The starting design is a 125-residue nanobody with no settled position on its target, a universal stress protein: the model cannot place it with confidence. Nothing here was measured, and all structures and outcomes come from structure prediction.

Target sequence: MYQRILVPVDDSETSHRALDEAIKFAQDQRAKVRLISVVDLAQFSWGGTEFLDTADLQASLRDAGRKTLQEAQARLKALAVEAETQLVETWGGRVANLIVQEAASWQADIIVMGTHGWSGLDHLILGSVAEGVVRISDVPILMIRSRR

Starting nanobody: QVQLVESGGGVVQTGDSLMLSCTVSGHLSNFSILGWFRQTPRKQREFVAAIFWGGPIGIYGNSVKGRFTVSRDNAKNMVYLRMNSLKPEDTAVYFCAVNPGSLLGGFSEPDYDYWGQGTQVTVSS

Predicted complex (target, then binder):
């Protein structure tokens, strides 16, 4: 039924729970998984650009994204679920759009994701990325919320 | 909820080295940013150094580049500041701080949600 599962990850608790459900789903469906992490490389000027090395900051952000993907992939491998990874870089683009674009380009059948990112706005039913994906996705979405 | 405790401060002489430690309690993501700041009585709090929890690359203020090194040990939940070639103007209370995670997180003071109590470093001439 579902053979190609896209899983956005951001190292949040909700993302970890979404990954847990994605593993169960992939095992049941014998599906392929693609893990993505979205990093925004737009200029980060914090207090003054003259003391920040923008290139080092961008490299550090890429490294954090890669580490997140590697850890998630290792977790799937430990449970015999094969996954490919993709670091998605943007320069201020909307994260929800990038997730949906990756789903389309990879021909995902379903997106499995958390309702909130790592910082979460706990008073909302959905975080802004999850809400955006719901608005524009052409494929089914499995939403996983944090336990309350 | 993140709690931070600095240690390693003390009195040293000009030219000495000192290493500060910050013990972190609570959960951090790879995108969390740990920073070191310092405060003297007559000046605004100054950015010293920062590092992503998920990466090895330190980011430094101009006054300390080449002399200070920030690092972290995820397994021990520790962040370090190694201060070499200390000068009297490095005398300050040093604070460890965490921005728990923001793709737009800053290294300036307002973006850090959690702060330690500080540790005094005094450099005698």
């Amino acid at each position: 039924m579902y053979q190609r599962i896209l899983v956005p990850v951001d190292d949040s608790e909700t993302s970890h729970r979404a990954l847990d459900e994605a593993i169960k789903f992939a095992q049941d469906q014998r599906a392929k998984v693609r893990l993505i992490s979205v990093v925004d490389l737009a200029q980060f000027s914090w207090g003054g650009t003259e003391f920040l090395d923008t290139a080092d900051l961008q490299a550090s952000l890429r490294d954090a994204g890669r580490k997140t993907l590697q850890e998630a992939q290792a977790r799937l491998k430990a449970l015999a679920v094969e996954a490919e990874t993709q670091l998605v870089e943007t320069w201020g683009g909307r994260v929800a759009n990038l997730i949906v674009q990756e789903a389309a380009s990879w021909q995902a059948d379903i997106i499995v994701m958390g309702t909130h990112g790592w910082s979460g706005l706990d008073h909302l039913i959905l975080g802004s990325v999850a809400e955006g994906v719901v608005r524009i996705s052409d494929v089914p979405i499995l939403m996983i919320r944090s336990r309350r | 909820q993140v709690q931070l405790v600095e240690s390693g401060g003390g009195v040293v002489q000009t030219g000495d080295s000192l290493m500060l430690s910050c013990t972190v309690s609570g959960h951090l993501s790879n995108f969390s940013i740990l920073g070191w700041f310092r405060q003297t009585p007559r000046k605004q709090r100054e950015f010293v150094a920062a590092i992503f929890w998920g990466g090895p690359i330190g980011i430094y203020g101009n006054s300390v580049k080449g002399r200070f090194t920030v690092s972290r040990d995820n397994a021990k939940n520790m962040v370090y500041l190694r201060m070499n070639s200390l000068k009297p103007e490095d005398t300050a209370v040093y604070f460890c701080a965490v921005n728990p995670g923001s793709l737009l997180g800053g290294f300036s003071e307002p973006d850090y949600d959690y702060w330690g109590q500080g540790t005094q470093v005094t450099v005698s001439s």

Residues are numbered sequentially along each chain, not by an antibody scheme. Every replacement is in the nanobody, and each design is built from and compared with the best so far, the incumbent.

F31N, in CDR1, is predicted to impair binding. It trades an aromatic ring for a small polar amide, but neither version docks reliably, so contacts cannot explain the difference. F31 stays.

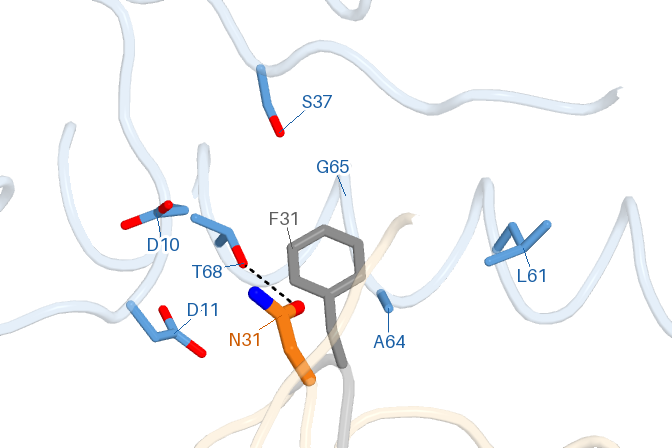
F31N near target D10, L61 and A64, with the old side chain gray, the new one orange and target residues blue. In every panel, a dashed line is a polar contact in that particular model; the text counts only contacts that most of the models share.

H27Y, also in CDR1, is predicted to improve binding. A defined pose emerges, in which Y27 hydrogen-bonds to the backbone of target D11 and rests against target W118. Tyrosine's large ring and hydroxyl plausibly suit this mix of aromatic and polar partners. This design becomes the incumbent.

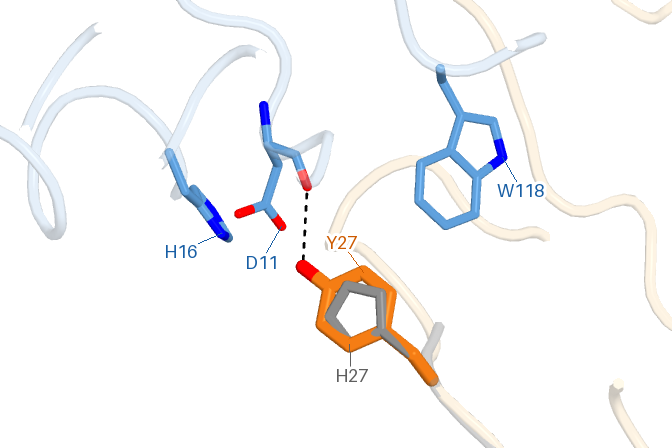
H27Y with target D11, H16 and W118.

With Y27A, the modelled interaction gets weaker, and the pose becomes uncertain again. A methyl group cannot reproduce tyrosine's hydrogen bond to target D11 and offers little to target W118, contacts that seem to steady the complex at this stage. Y27 is kept.

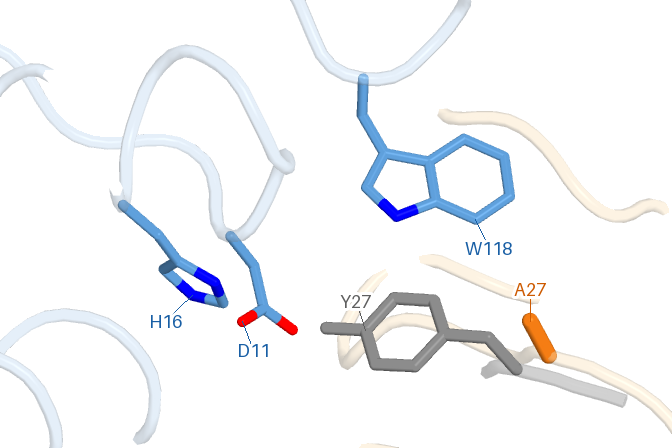
Y27A with target D11, H16 and W118.

The pair I59E in CDR2 and F107I in CDR3 underperforms in silico. In the incumbent, I59 lies against target L52 and L57, while F107 only grazes target Q43; the new design has no dependable pose. A carboxylate is a poor partner for two leucines, but the loss cannot be assigned to either replacement alone. Both are dropped.

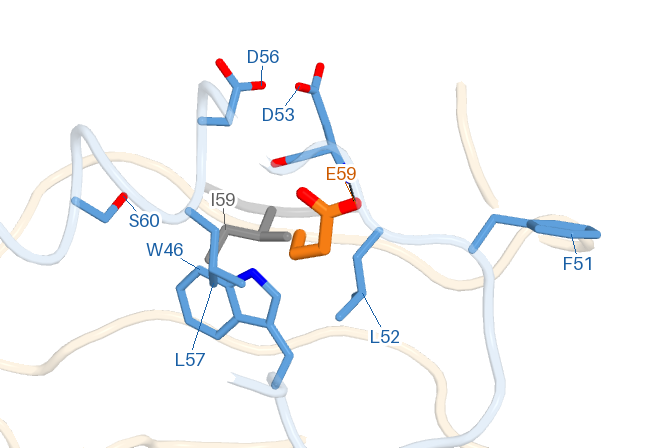
I59E among target F51, L52, D56 and L57.

G55D, in CDR2, is predicted to diminish binding sharply and is discarded. G55 just brushes target D63, and with aspartate the model no longer settles on a placement. Repulsion between the two acids is a likely cause, though the loop may also need glycine's backbone freedom.

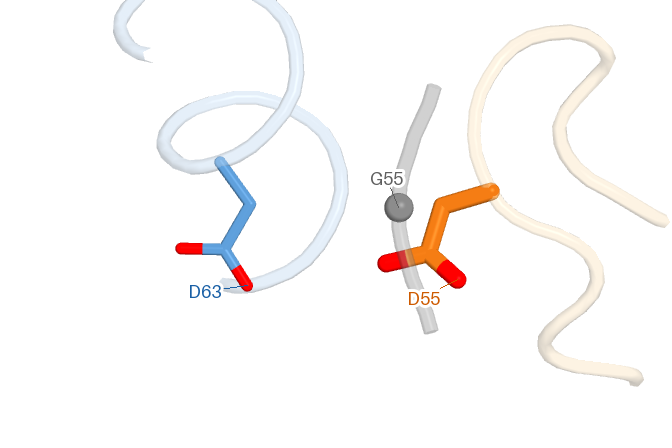
G55D beside target D63.

P100V, in CDR3, leaves predicted binding about the same. Proline and valine both make only glancing contact with target W118, so little seems to depend on this swap. The pose shifts and the nanobody's F31 loses touch with target V39. The incumbent stands.

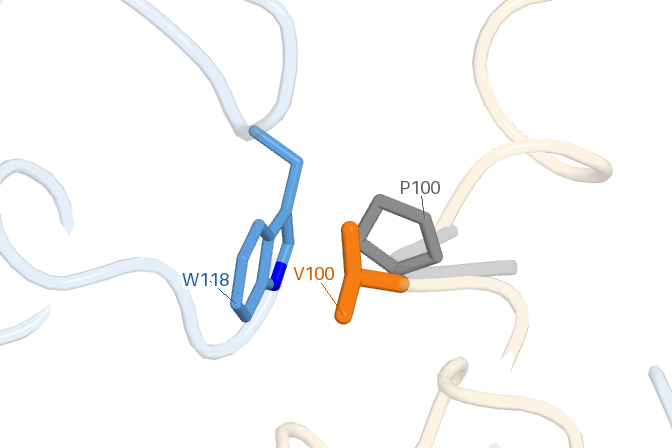
P100V beside target W118.

F31D makes the modelled interaction much weaker, and no reliable pose remains. In the incumbent, the F31 ring nestles among target D10, V39, L61, A64, G65 and T68. Aspartate would leave this largely nonpolar pocket underfilled and put a negative charge near target D10. The need for a large nonpolar group could also account for the asparagine result. F31 is retained.

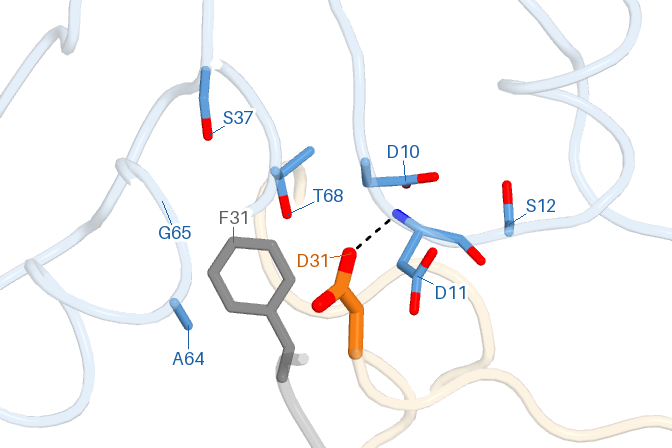
F31D with target D10, A64, G65 and T68.

N99R, in CDR3, is predicted to boost binding. N99 has no consistent partner, whereas R99 reaches target W46. The pose adjusts, bringing the nanobody's framework residue F37 against target W46 and G47, and its A97 against W46 too. Arginine's long chain and flat, charged tip are well suited to lying on a tryptophan ring, which may help draw this patch into the interface. R99 is carried forward.

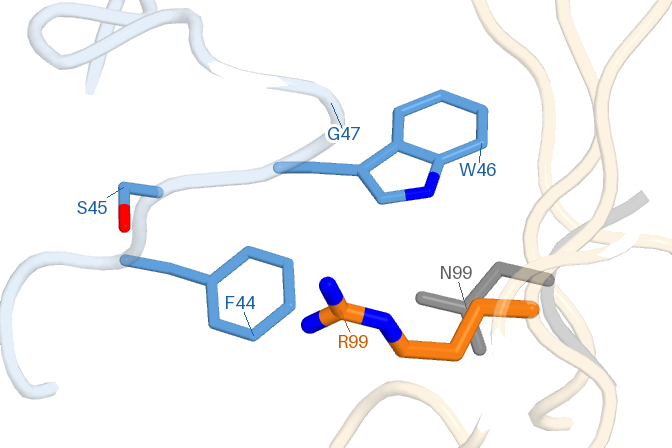
N99R with target F44, S45, W46 and G47.

The CDR1 replacement S29T outperforms in silico and joins the incumbent. Serine touches target D11 and W118, while threonine keeps only D11. Contacts also change in CDR3: L104 picks up target P8 and D10, including a backbone hydrogen bond to D10, as F107 loses its packing on those two residues and L103 leaves target F44. The local contacts do not explain the gain, although a branched side chain might steady CDR1.

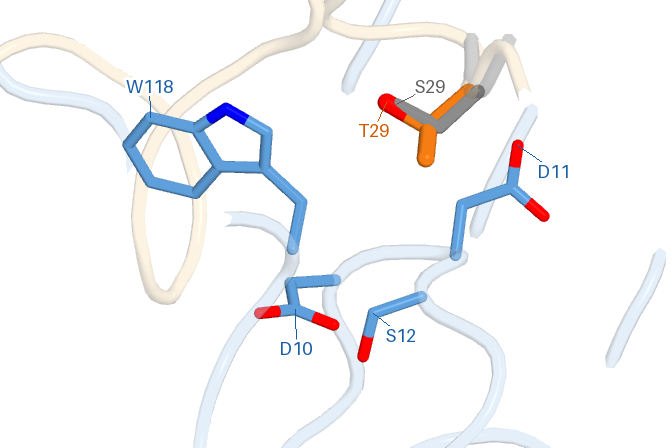
S29T with target D10, D11, S12 and W118.

Y27P makes no appreciable difference in silico. By now Y27 merely skims target E13, and proline makes a similarly faint contact with target W118. The tyrosine that helped establish the pose appears dispensable in this setting, but the incumbent is unchanged.

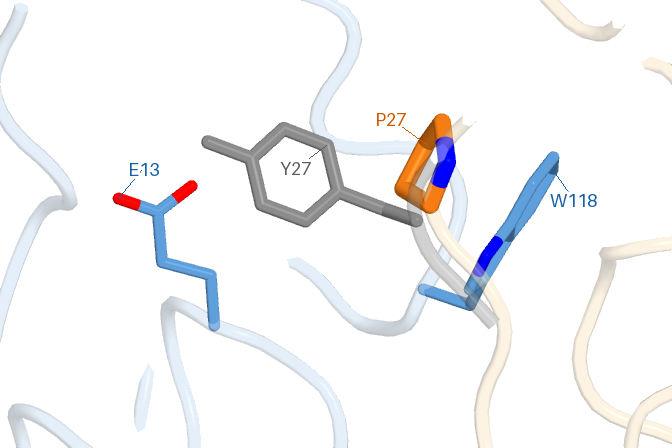
Y27P with target E13 and W118.

Together, Y27H and P100G are predicted to improve binding, and both are adopted, returning position 27 to its starting histidine. Y27 and P100 have only marginal contacts, with target E13 and W118 respectively, and their successors have no stable ones. The pose moves: the nanobody's I57 gains target S60, and its R99 and L104 gain target F44. Meanwhile, its A50 leaves target W46, and L104 gives up target P8 and the hydrogen bond to target D10. Glycine may let CDR3 settle differently, but neither replacement is tested alone here.

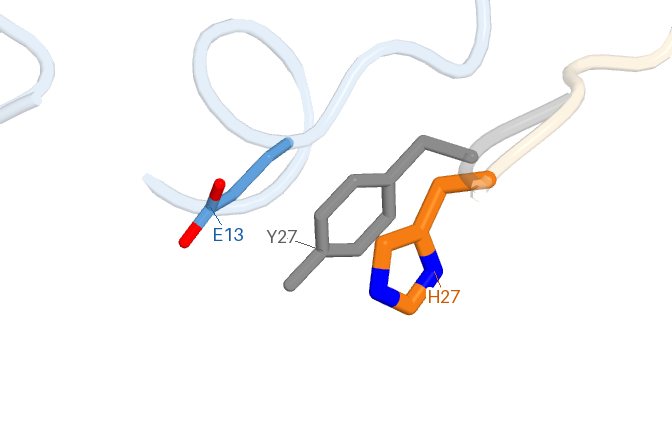
Y27H beside target E13.

When S108R and E109K are combined in CDR3, the modelled interaction weakens. S108 hydrogen-bonds to target D10 and S12 and sits against target G114, while E109 touches target S12. In the shifted pose, R108 lies on target D40 and A42, and K109 has no lasting partner. The nanobody gains contacts with target W118 and a hydrogen bond from its S102 to target D10, but I57 loses target A59 and S60, and L104 loses target F44. Positive charge might seem apt near an aspartate, yet a compact serine probably fits this site better. The individual effects are unresolved, and neither replacement is kept.

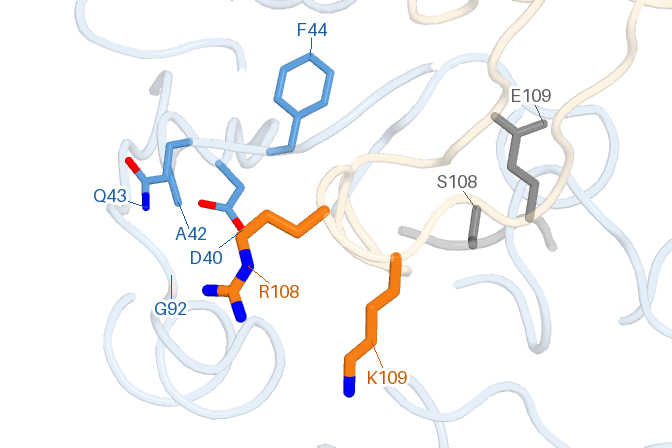
S108R and E109K with target D40, A42 and F44, the old binder laid onto the new pose.

T29K in CDR1 with G106K in CDR3 underperforms by a wide margin in silico. K29 touches target D11 as threonine does, while K106 loses glycine's slight contact with target D10. As the pose shifts, the nanobody's L104 regains its backbone hydrogen bond to D10, but I57, L104 and F107 part from target S60, F44 and P8 respectively. A lysine at 106 might distort the loop, though this pair cannot separate the two effects. Both are set aside.

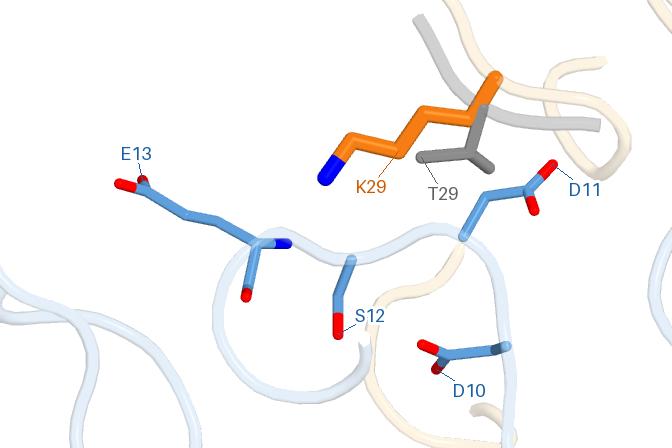
T29K with target D10, D11, S12 and E13.

F31L is predicted to impair binding severely, and the nanobody takes a different pose. L31 touches target D10, D11 and A64 and forms a backbone hydrogen bond to D11, but lacks phenylalanine's contacts with target V39, L61, G65 and T68. Hydrophobicity alone is apparently not enough: all three replacements here suggest that the pocket needs the size and flat shape of the ring. F31 remains.

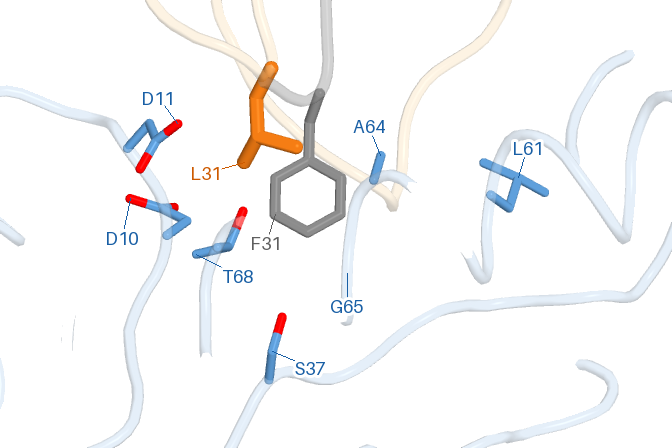
F31L with target D10, D11, L61, A64 and T68.

On its own, T29K is predicted to diminish binding, so T29 stays. Lysine keeps the contact with target D11 and adds target S12, and the nanobody's S108 gains target T14, but its I57 again loses target S60. Extra contacts and an opposite charge near D11 bring no net benefit, perhaps because a short side chain seats the loop better. The drop is smaller than for the pair, suggesting that G106K adds a penalty of its own.

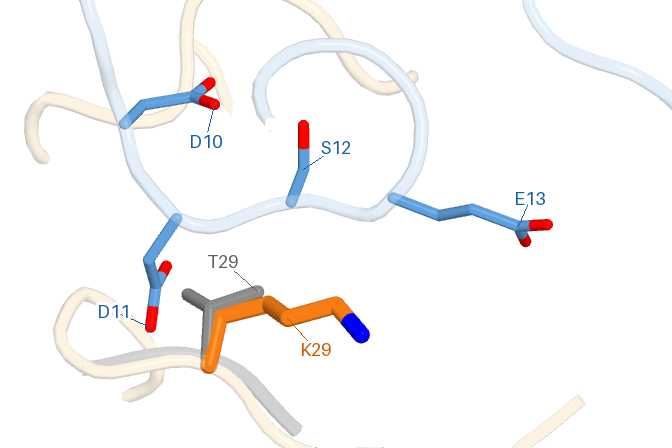
T29K with target D10, D11, S12 and E13.

For D113E, in CDR3, the modelled interaction is essentially unchanged. Aspartate hydrogen-bonds to target W46, while the longer glutamate only grazes it, and the nanobody's T29 gains target S12. That hydrogen bond seems either minor or readily compensated. The incumbent keeps D113.

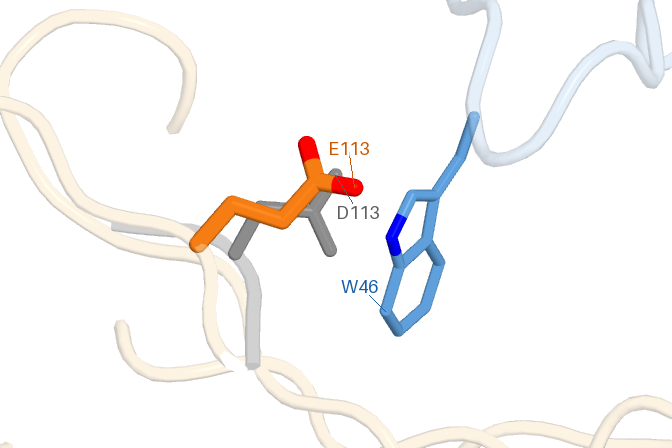
D113E beside target W46.

The best design overall is the one made by Y27H and P100G, which differs from the start by S29T, N99R and P100G. It far outperforms the starting nanobody in silico, and its interface is predicted with confidence.

Final nanobody: QVQLVESGGGVVQTGDSLMLSCTVSGHLTNFSILGWFRQTPRKQREFVAAIFWGGPIGIYGNSVKGRFTVSRDNAKNMVYLRMNSLKPEDTAVYFCAVRGGSLLGGFSEPDYDYWGQGTQVTVSS

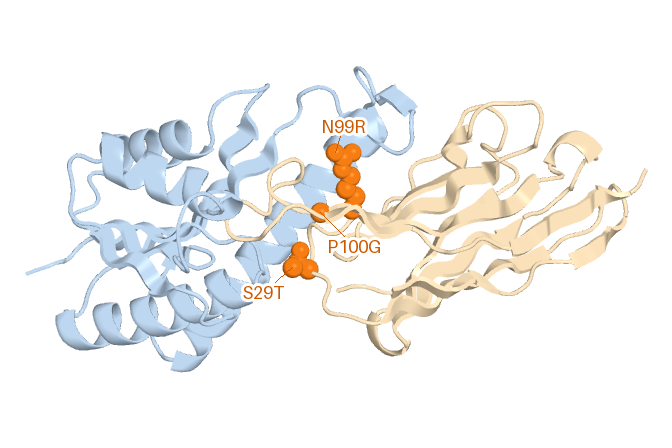
The final complex, with the target pale blue, the nanobody pale orange and the side chains that differ from the start as orange spheres.

Against this target, the predictions favor a phenylalanine at nanobody position 31, filling the pocket lined by target V39, L61, A64 and T68. They also favor a long side chain able to stack, such as R99, on the target's F44 and W46 patch, with the nanobody's I33, F37, A97 and L104 around it. In the final model, nonpolar F52, I57 and I59 of CDR2 cover the target helix from D56 to L61, and the ring of F107 lies on target P8, V9, V95 and V129, although none of these is tested singly.

Around the target's acidic D10 and D11, the predictions favor small, neutral polar residues on the nanobody: T29 for packing, and N30 and S108 for hydrogen bonds. Positions 27 and 113 look tolerant once the pose is established, and glycine at 100 may help by freeing CDR3. The changes to avoid are those that shrink F31, put an acid at 55 near target D63, or introduce long basic side chains beside the target's D10 to S12 loop on the strength of charge alone.